Side-chain preferences of a minibinder against a Nocardia plasmid activator

A tyrosine set among prolines, in a loop near the amino terminus, marks the site studied here on the plasmid replication, integration and excision activator from Nocardia. The site also takes in nonpolar side chains on the target's strands and charged ones on its helices. Every structure and binding effect described below comes from prediction, and none has been measured.

Target sequence: MATENEYDRRKDPRYPVPFPDHFHAGLLQLGEVRPDNEYTGDPNRPGPQKRDPVTGQPVWKISVTDPGESNPRRASFEVFLLSDTEPVPPSEEIRPGVRWIELTGMTISPRIAGQGEYKYLSRTIRATGYAQPPTSPRSSGSSGQKSA

Starting binder sequence: SEFEDFIENMEEYLEVVEKAPPEKRRDTKKLGASWWRIMKKYLEENGLFDLSNPRIREVRRKMRELMEELEREE

Computed backbone of the complex, before any changes:
């Protein structure tokens, strides 16, 4: 039986990390925020949205790319958002489906991944929401507003 | 205690690093070093990092070796 493990908070420590300390080159979100749903065995009928066992909040997920990461196999991953309502990214898309984001309430949890003798370290990155992006970089040097 | 849980977890992570398959080993080493820095900072800032605990000495030694290995690989 997969996933019948009793939750052990001691094996899921969550360490707060300020976003710029971890993602010093920023983070790109690819696509939309999606609920993280239980699988029912029917891909056309998603199960109930998962809830975080620590906070009780609904879990959302986003796909991201870290442009500061030189190894392409590590550059893209999922981040989980813990929020009572669907989080809404505040930044504008820079291309269809692509936007810069920053995260608030970010925690990182060490994880042991793999099975049997094939084990390695991974991580779970969680956040509670989006931070406002840095002040408009496309008006760099001057943010002087001009009437159209 | 939270510090003792940290030590137990770090000991387990370091065993995983030692036994990691070759294609995951460098990434696993990087993550282990990253966790040490993050968790140590958090525990220090909260007054929870207990240097008098005898188990921390071996974890610190292994972490120093791990970080030296990463520097040589870069």
């Amino acid at each position: 039986m997969a996933t019948e493990n009793e939750y052990d908070r001691r094996k899921d420590p969550r360490y707060p990390v300020p976003f710029p300390d971890h993602f010093h080159a920023g983070l790109l979100q690819l696509g939309e925020v999606r609920p993280d749903n239980e699988y029912t065995g029917d891909p056309n009928r998603p199960g109930p949205q998962k809830r975080d066992p620590v906070t009780g909040q609904p879990v959302w997920k986003i796909s991201v790319t870290d442009p500061g990461e030189s190894n392409p196999r590590r550059a893209s991953f999922e981040v989980f958002l813990l929020s009572d309502t669907e989080p809404v990214p505040p930044s504008e898309e820079i291309r269809p489906g692509v936007r810069w984001i920053e995260l608030t309430g970010m925690t990182i949890s060490p994880r042991i991944a793999g099975q049997g003798e094939y084990k390695y370290l991974s991580r779970t990155i969680r956040a509670t929401g989006y931070a406002q992006p840095p002040t408009s970089p496309r008006s760099s040097g001057s943010s002087g507003q001009k009437s159209a | 205690s939270e510090f003792e849980d940290f030590i137990e977890n770090m000991e387990e992570y370091l065993e995983v690093v030692e036994k990691a398959p070759p294609e995951k080993r460098r990434d696993t080493k990087k993550l282990g070093a990253s966790w040490w820095r993050i968790m140590k900072k958090y525990l220090e800032e909260n007054g929870l990092f207990d240097l008098s605990n005898p188990r921390i000495r071996e974890v610190r030694r292994k972490m120093r070796e791990l970080m030296e290995e990463l520097e040589r690989e870069e």

The 74-residue binder meets the target mainly through its first two helices. Each mutant is made from, and compared with, the template, meaning the best design so far.

(1) N9D+K24H+S34Q+I38K alters Asn9, which hydrogen-bonds to target Arg10 and Lys11; Lys24, against target Tyr120; Ser34, without a steady partner; and Ile38, against target Tyr15 and Val17. The mutant is predicted to bind far worse. No reliable complex emerges, though a charge on the nonpolar patch under position 38 is a plausible liability.

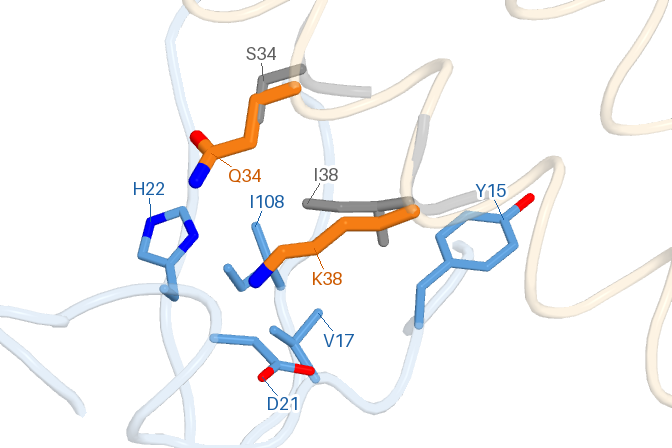
I38K+S34Q overlaid on the template's pose near target Tyr15, Val17 and His22, with old side chains gray, new ones orange and target residues blue. The close-ups each come from a single predicted structure, whose polar contacts are dashed; the text follows the consensus of the predictions, so the two can differ.

(2) In D27E+T28F, the original aspartate pairs with target Arg74, while the threonine touches target Tyr120 and Leu121 and hydrogen-bonds to the latter's backbone. These edits are expected to reduce affinity sharply. Glu27 keeps the salt bridge, but Phe28 touches only Tyr120, suggesting that the lost hold on Leu121 is costly.

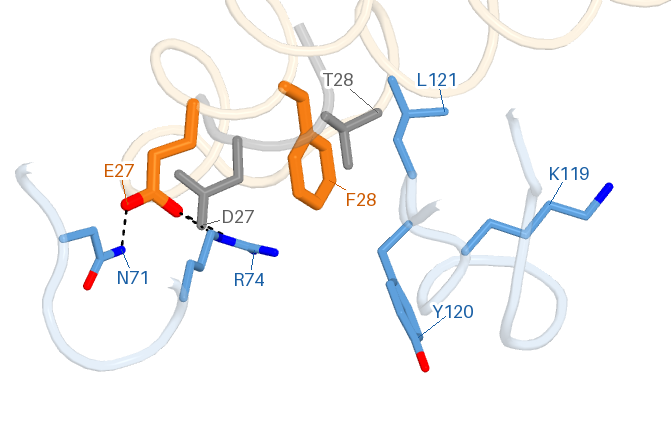
T28F+D27E beside target Arg74, Tyr120 and Leu121.

(3) V16L+E23P+D27T+Y42T changes Val16, nestled among target Ile112, Lys119, Tyr120 and Leu121. The other three residues meet target Tyr118, Arg74 and the Tyr15–Pro16 pair, respectively. In silico the mutant underperforms heavily, and its placement is uncertain. Crowding by leucine or loss of the aromatic ring could contribute.

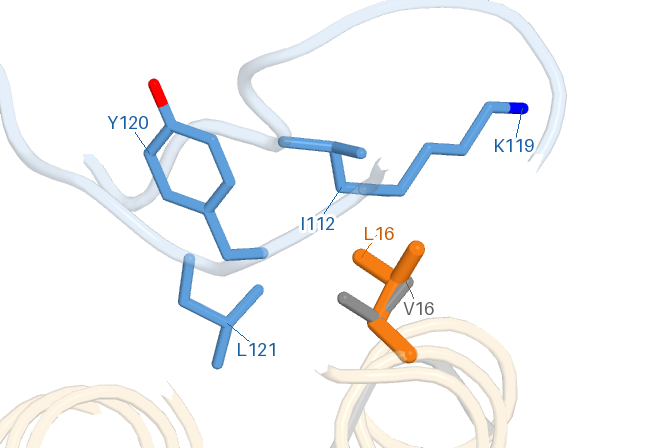
V16L overlaid on the template's pose among target Ile112, Lys119, Tyr120 and Leu121.

(4) D5N+Y13F+K24Y+Y42E replaces Tyr13, which lies across target Pro110, Ile112 and Leu121, along with residues touching target Arg10, Tyr120 and Tyr15–Pro16. Predicted binding is far worse. With no dependable complex to inspect, removal of the Tyr13 hydroxyl cannot be weighed against the other edits.

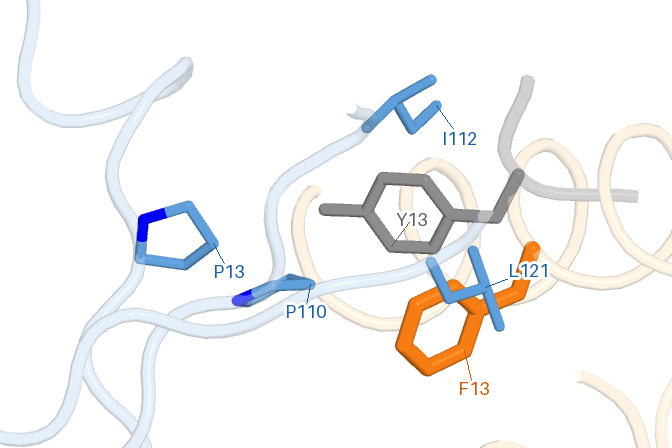
Y13F with target Pro13, Pro110, Ile112 and Leu121.

(5) A20Q+P21M+T28L+W35T edits two loop residues near target Lys119 and Tyr118, the backbone-bonding Thr28, and Trp35, which covers target Ile108, Pro110 and Arg123. A large reduction in affinity is expected. The binder finds no convincing position; one possible cause is that a leucine side chain at 28 cannot hydrogen-bond.

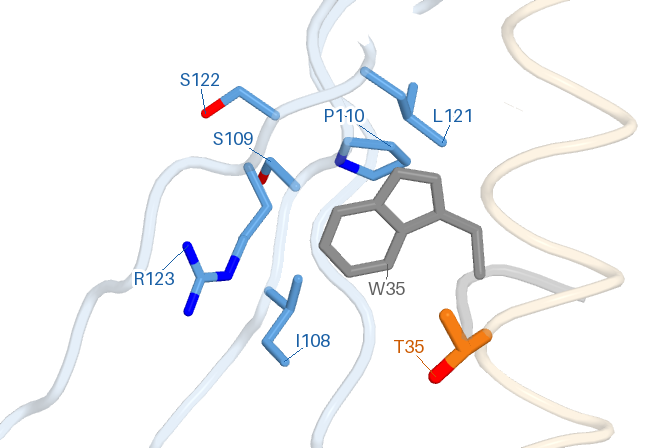
W35T with target Ile108, Pro110 and Arg123.

(6) E12D+A20Q+S34Q+W35E shortens Glu12, which contacts target Lys11 and Ile112, and replaces the marginal Ala20, the unpartnered Ser34 and the broadly packed Trp35. The mutant underperforms in silico. Gln20 bonds to the backbone of target Lys119 and Gln34 to target Arg123, but Asp12 loses Ile112 and Glu35 touches only target Pro110. The new hydrogen bonds apparently do not repay the lost packing.

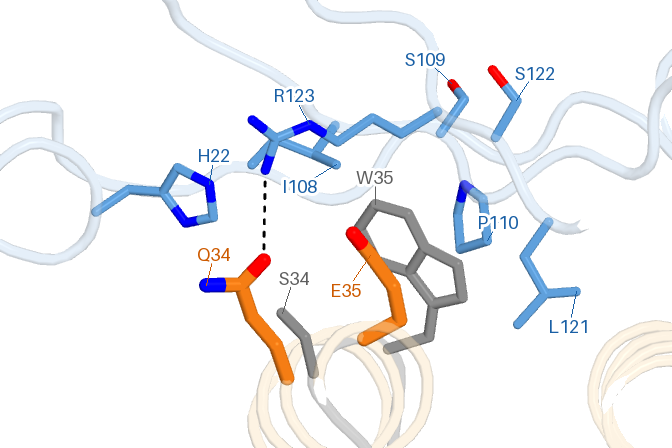
W35E+S34Q near target His22, Ile108, Pro110 and Arg123.

(7) D5E+W35V lengthens Asp5, which rests on target Arg10, and removes the indole from target Ile108, Pro110 and Arg123. Predicted affinity is about unchanged. Glu5 pairs with target Arg9, and Val35 touches target Tyr15 and Pro110. The large ring thus seems dispensable, although the new salt bridge may mask a cost. The starting design remains the template.

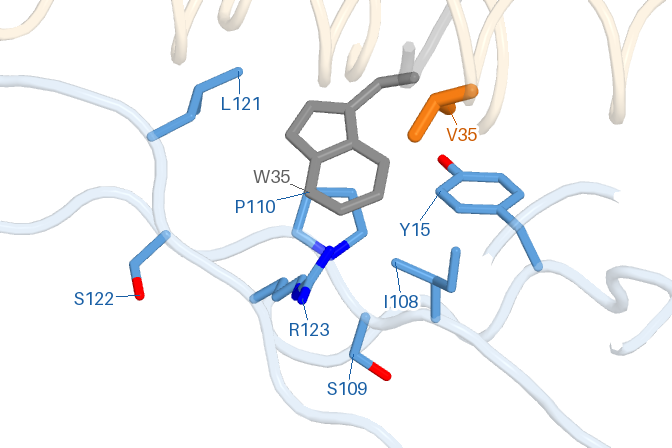
W35V with target Tyr15, Ile108, Pro110 and Arg123.

(8) W35N+K41R exchanges the same tryptophan together with Lys41, which only grazes target Asp21. This mutant is predicted to bind better and becomes the template. Asn35 stays on target Pro110 and hydrogen-bonds to target Arg123, Arg41 forms a salt bridge with Asp21, and binder Tyr13 gains a bond to the Pro110 backbone. Better polar pairing probably helps, but neither edit is tested alone.

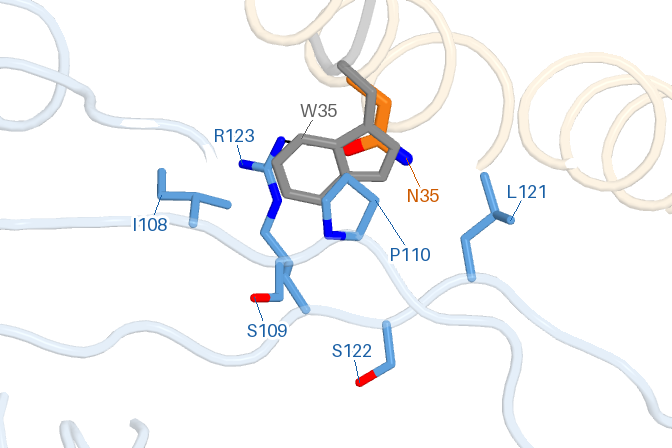
W35N beside target Ile108, Pro110 and Arg123.

(9) N9W+V16G+T28F+N35Y affects the asparagine bonded to target Arg10 and Lys11, two residues against target Leu121, and the asparagine on target Pro110 and Arg123. It underperforms severely in silico, yielding no credible complex. Three added rings may crowd the interface, while glycine removes packing and tends to weaken helices.

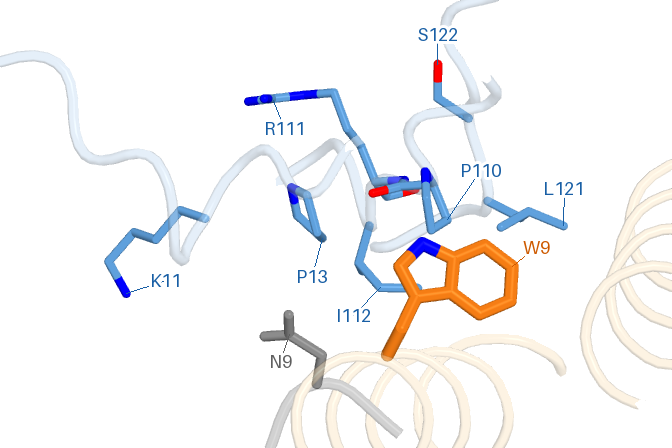
N9W with target Lys11, Pro13, Pro110 and Ile112.

(10) F6H+T28E+S34F+I38L changes Phe6, which brushes target Tyr15; Thr28, on target Leu121; Ser34, now bonded to target Arg123; and Ile38, on target Tyr15, Val17 and Ile108. The set is expected to enhance affinity, and all four edits enter the template. His6 hydrogen-bonds to Tyr15, Glu28 touches target Tyr120 and bonds to the Leu121 backbone, Phe34 covers target His22 and Ile108, and Leu38 keeps Tyr15 and Ile108. Binder Glu8 also pairs with target Lys11. Together these gains seem to outweigh the loss of hydrogen bonding to Arg123.

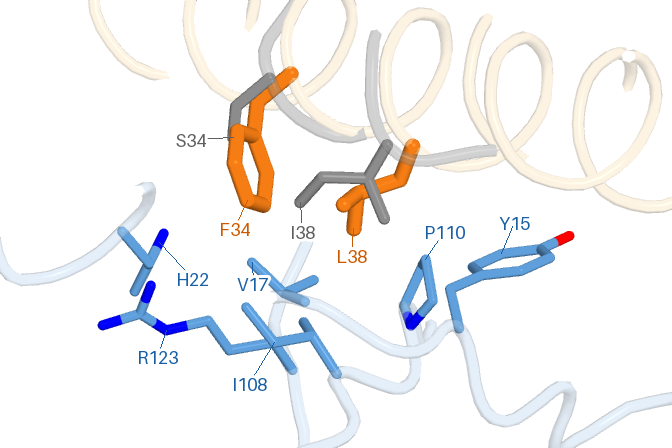
I38L+S34F among target Tyr15, Val17, His22 and Ile108.

(11) G32V+R57Q involves a glycine at the edge of target Leu121 and a third-helix arginine with no lasting target contact. The mutant is predicted to bind about as well as the template and is not retained. Val32 still only skims Leu121 and Gln57 finds no partner, consistent with peripheral roles.

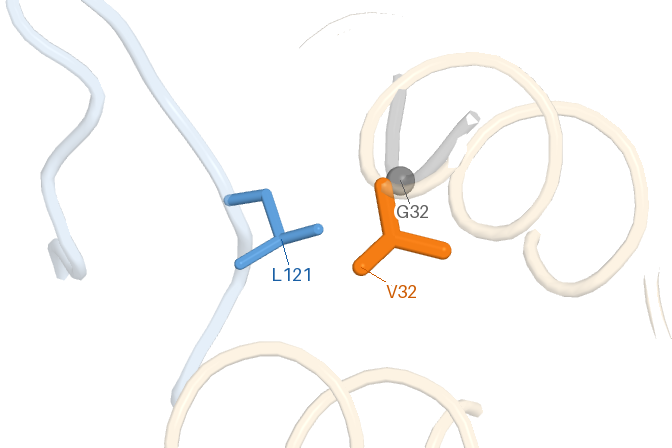
G32V with target Leu121.

(12) I7V+L31K alters Ile7, which lacks a steady target partner, and Leu31, which leans on target Leu121. Performance in silico is level, so the template stands. Lys31 keeps the packing and bonds to the Leu121 backbone, a gain perhaps offset as binder Glu28 loses its packing there and binder Asp27 its bond to target Asn71.

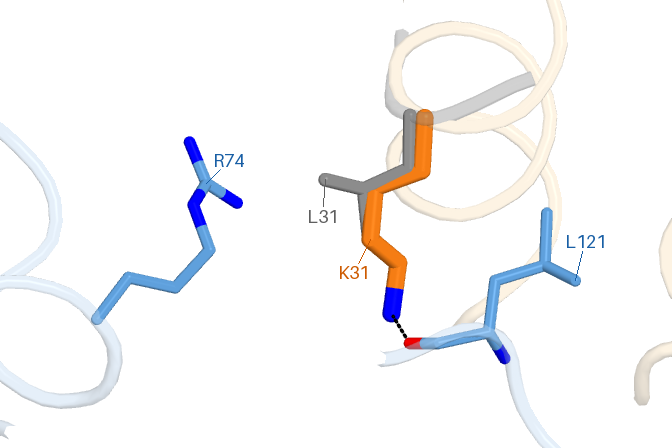
L31K near target Arg74 and Leu121.

(13) L48I+I56L swaps isomers in a loop and the third helix, where neither residue steadily touches the target. No appreciable change in affinity is expected, and the edits are left behind. Both new side chains likewise stay off the interface.

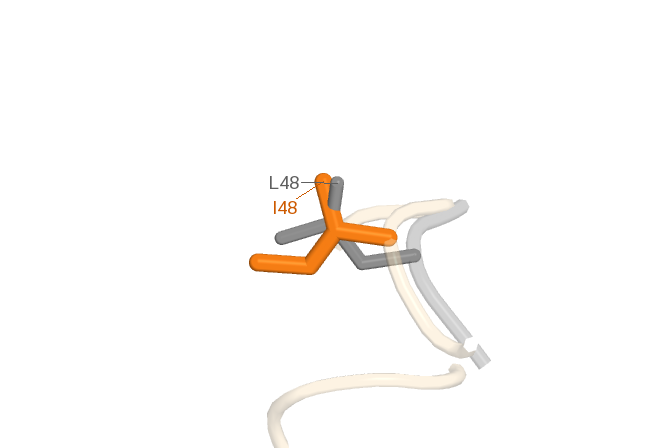
L48I, with no target residue near enough to draw.

(14) N9Q+Y13Q+L31M+M39Y replaces Asn9, bonded to target Arg10 and Lys11; Tyr13, on target Pro110, Ile112 and Leu121; Leu31, also on Leu121; and Met39, on target Tyr15. The mutant is predicted to bind much worse. Gln9 loses Lys11, Gln13 loses Pro110, and Tyr39 scarcely reaches Tyr15. Binder Glu8 and Glu12 also release Lys11, so the damage is probably distributed.

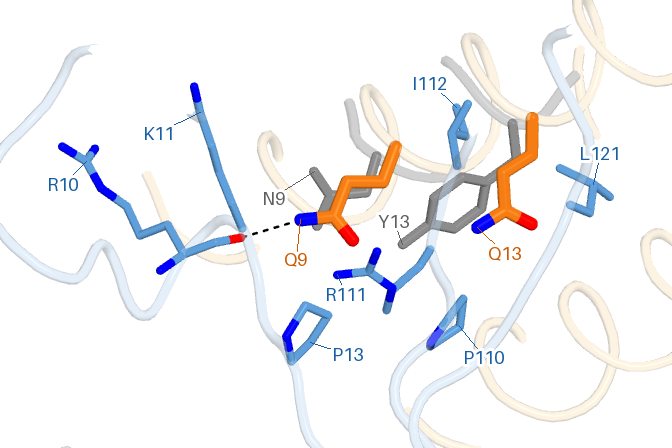
Y13Q+N9Q with target Arg10, Lys11, Pro110, Ile112 and Leu121.

(15) E12R+V16A+V17S+L38K edits the glutamate paired with target Lys11, the enclosed Val16, a valine grazing target Leu121, and the leucine on target Tyr15 and Ile108. It underperforms by a wide margin in silico. No trustworthy arrangement results, leaving repulsion from Lys11, lost packing and a buried lysine as candidate causes.

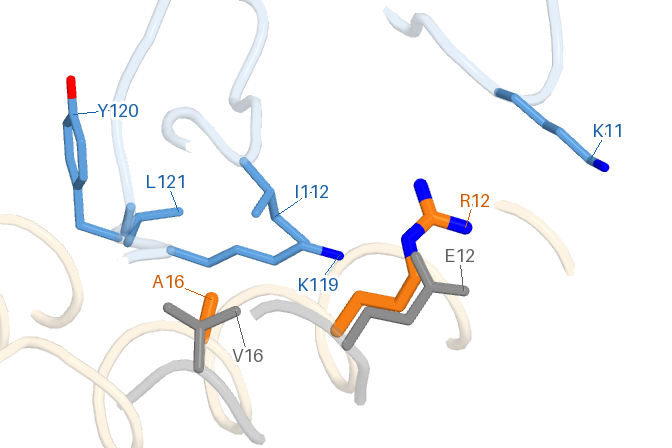
V16A+E12R with target Lys11, Ile112, Tyr120 and Leu121.

(16) H6F+N9Q reverts the histidine bonded to target Tyr15 and lengthens the asparagine bonded to target Arg10 and Lys11. The pair is expected to reduce affinity. Phe6 makes no stable contact, while Gln9 holds the Arg10 backbone but loses Lys11, as do binder Glu8 and Glu12. Both Gln9 mutants shed these Lys11 contacts, suggesting that amide length matters, although losing His6 may also contribute.

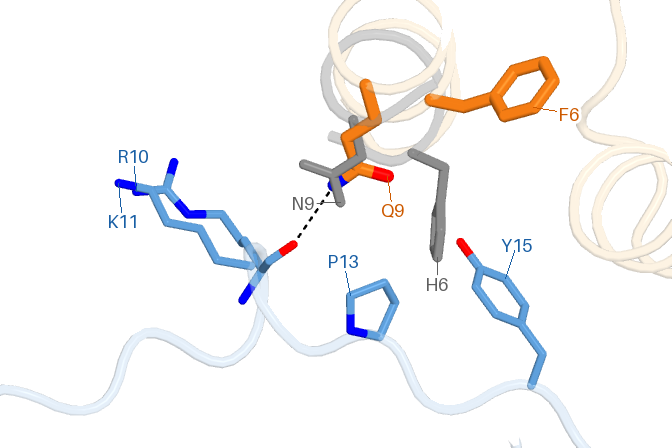
N9Q+H6F near target Arg10, Lys11, Pro13 and Tyr15.

The best design is mutant 10, which carries F6H+T28E+S34F+W35N+I38L+K41R relative to the starting design. It is predicted to bind far better than that design, with a confidently modelled interface.

Final binder sequence: SEFEDHIENMEEYLEVVEKAPPEKRRDEKKLGAFNWRLMKRYLEENGLFDLSNPRIREVRRKMRELMEELEREE

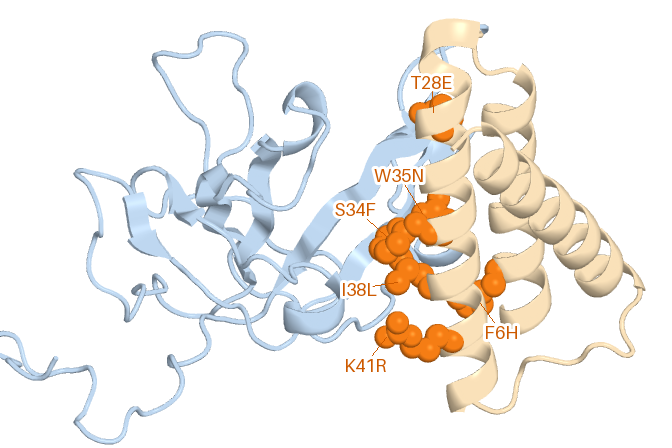
The whole final complex, with the target pale blue, the binder pale orange and side chains that differ from the start as orange spheres.

On the binder's first helix, the predictions favor Tyr13 and Val16 against the nonpolar surface around target Ile112 and Leu121, Asn9 with acidic Glu8 and Glu12 around target Lys11, and a hydrogen-bonding His6 beside target Tyr15. On the second, they favor a polar side chain at 28 that reaches the backbone of target Leu121, an aromatic at 34 over target His22 and Ile108, and Arg41 opposite target Asp21. Binder Leu38, Met39 and Tyr42 supply the packing around target Tyr15, and a compact neutral residue appears sufficient at 35. Most of these preferences are inferred from grouped edits.

The computed outcomes argue against bulky nonpolar residues at 28, lysine at 38, resizing Val16, and the replacements tried for Asn9, Tyr13 and Tyr42. Mutants confined to the margin of the interface or beyond it leave predicted affinity about where it was.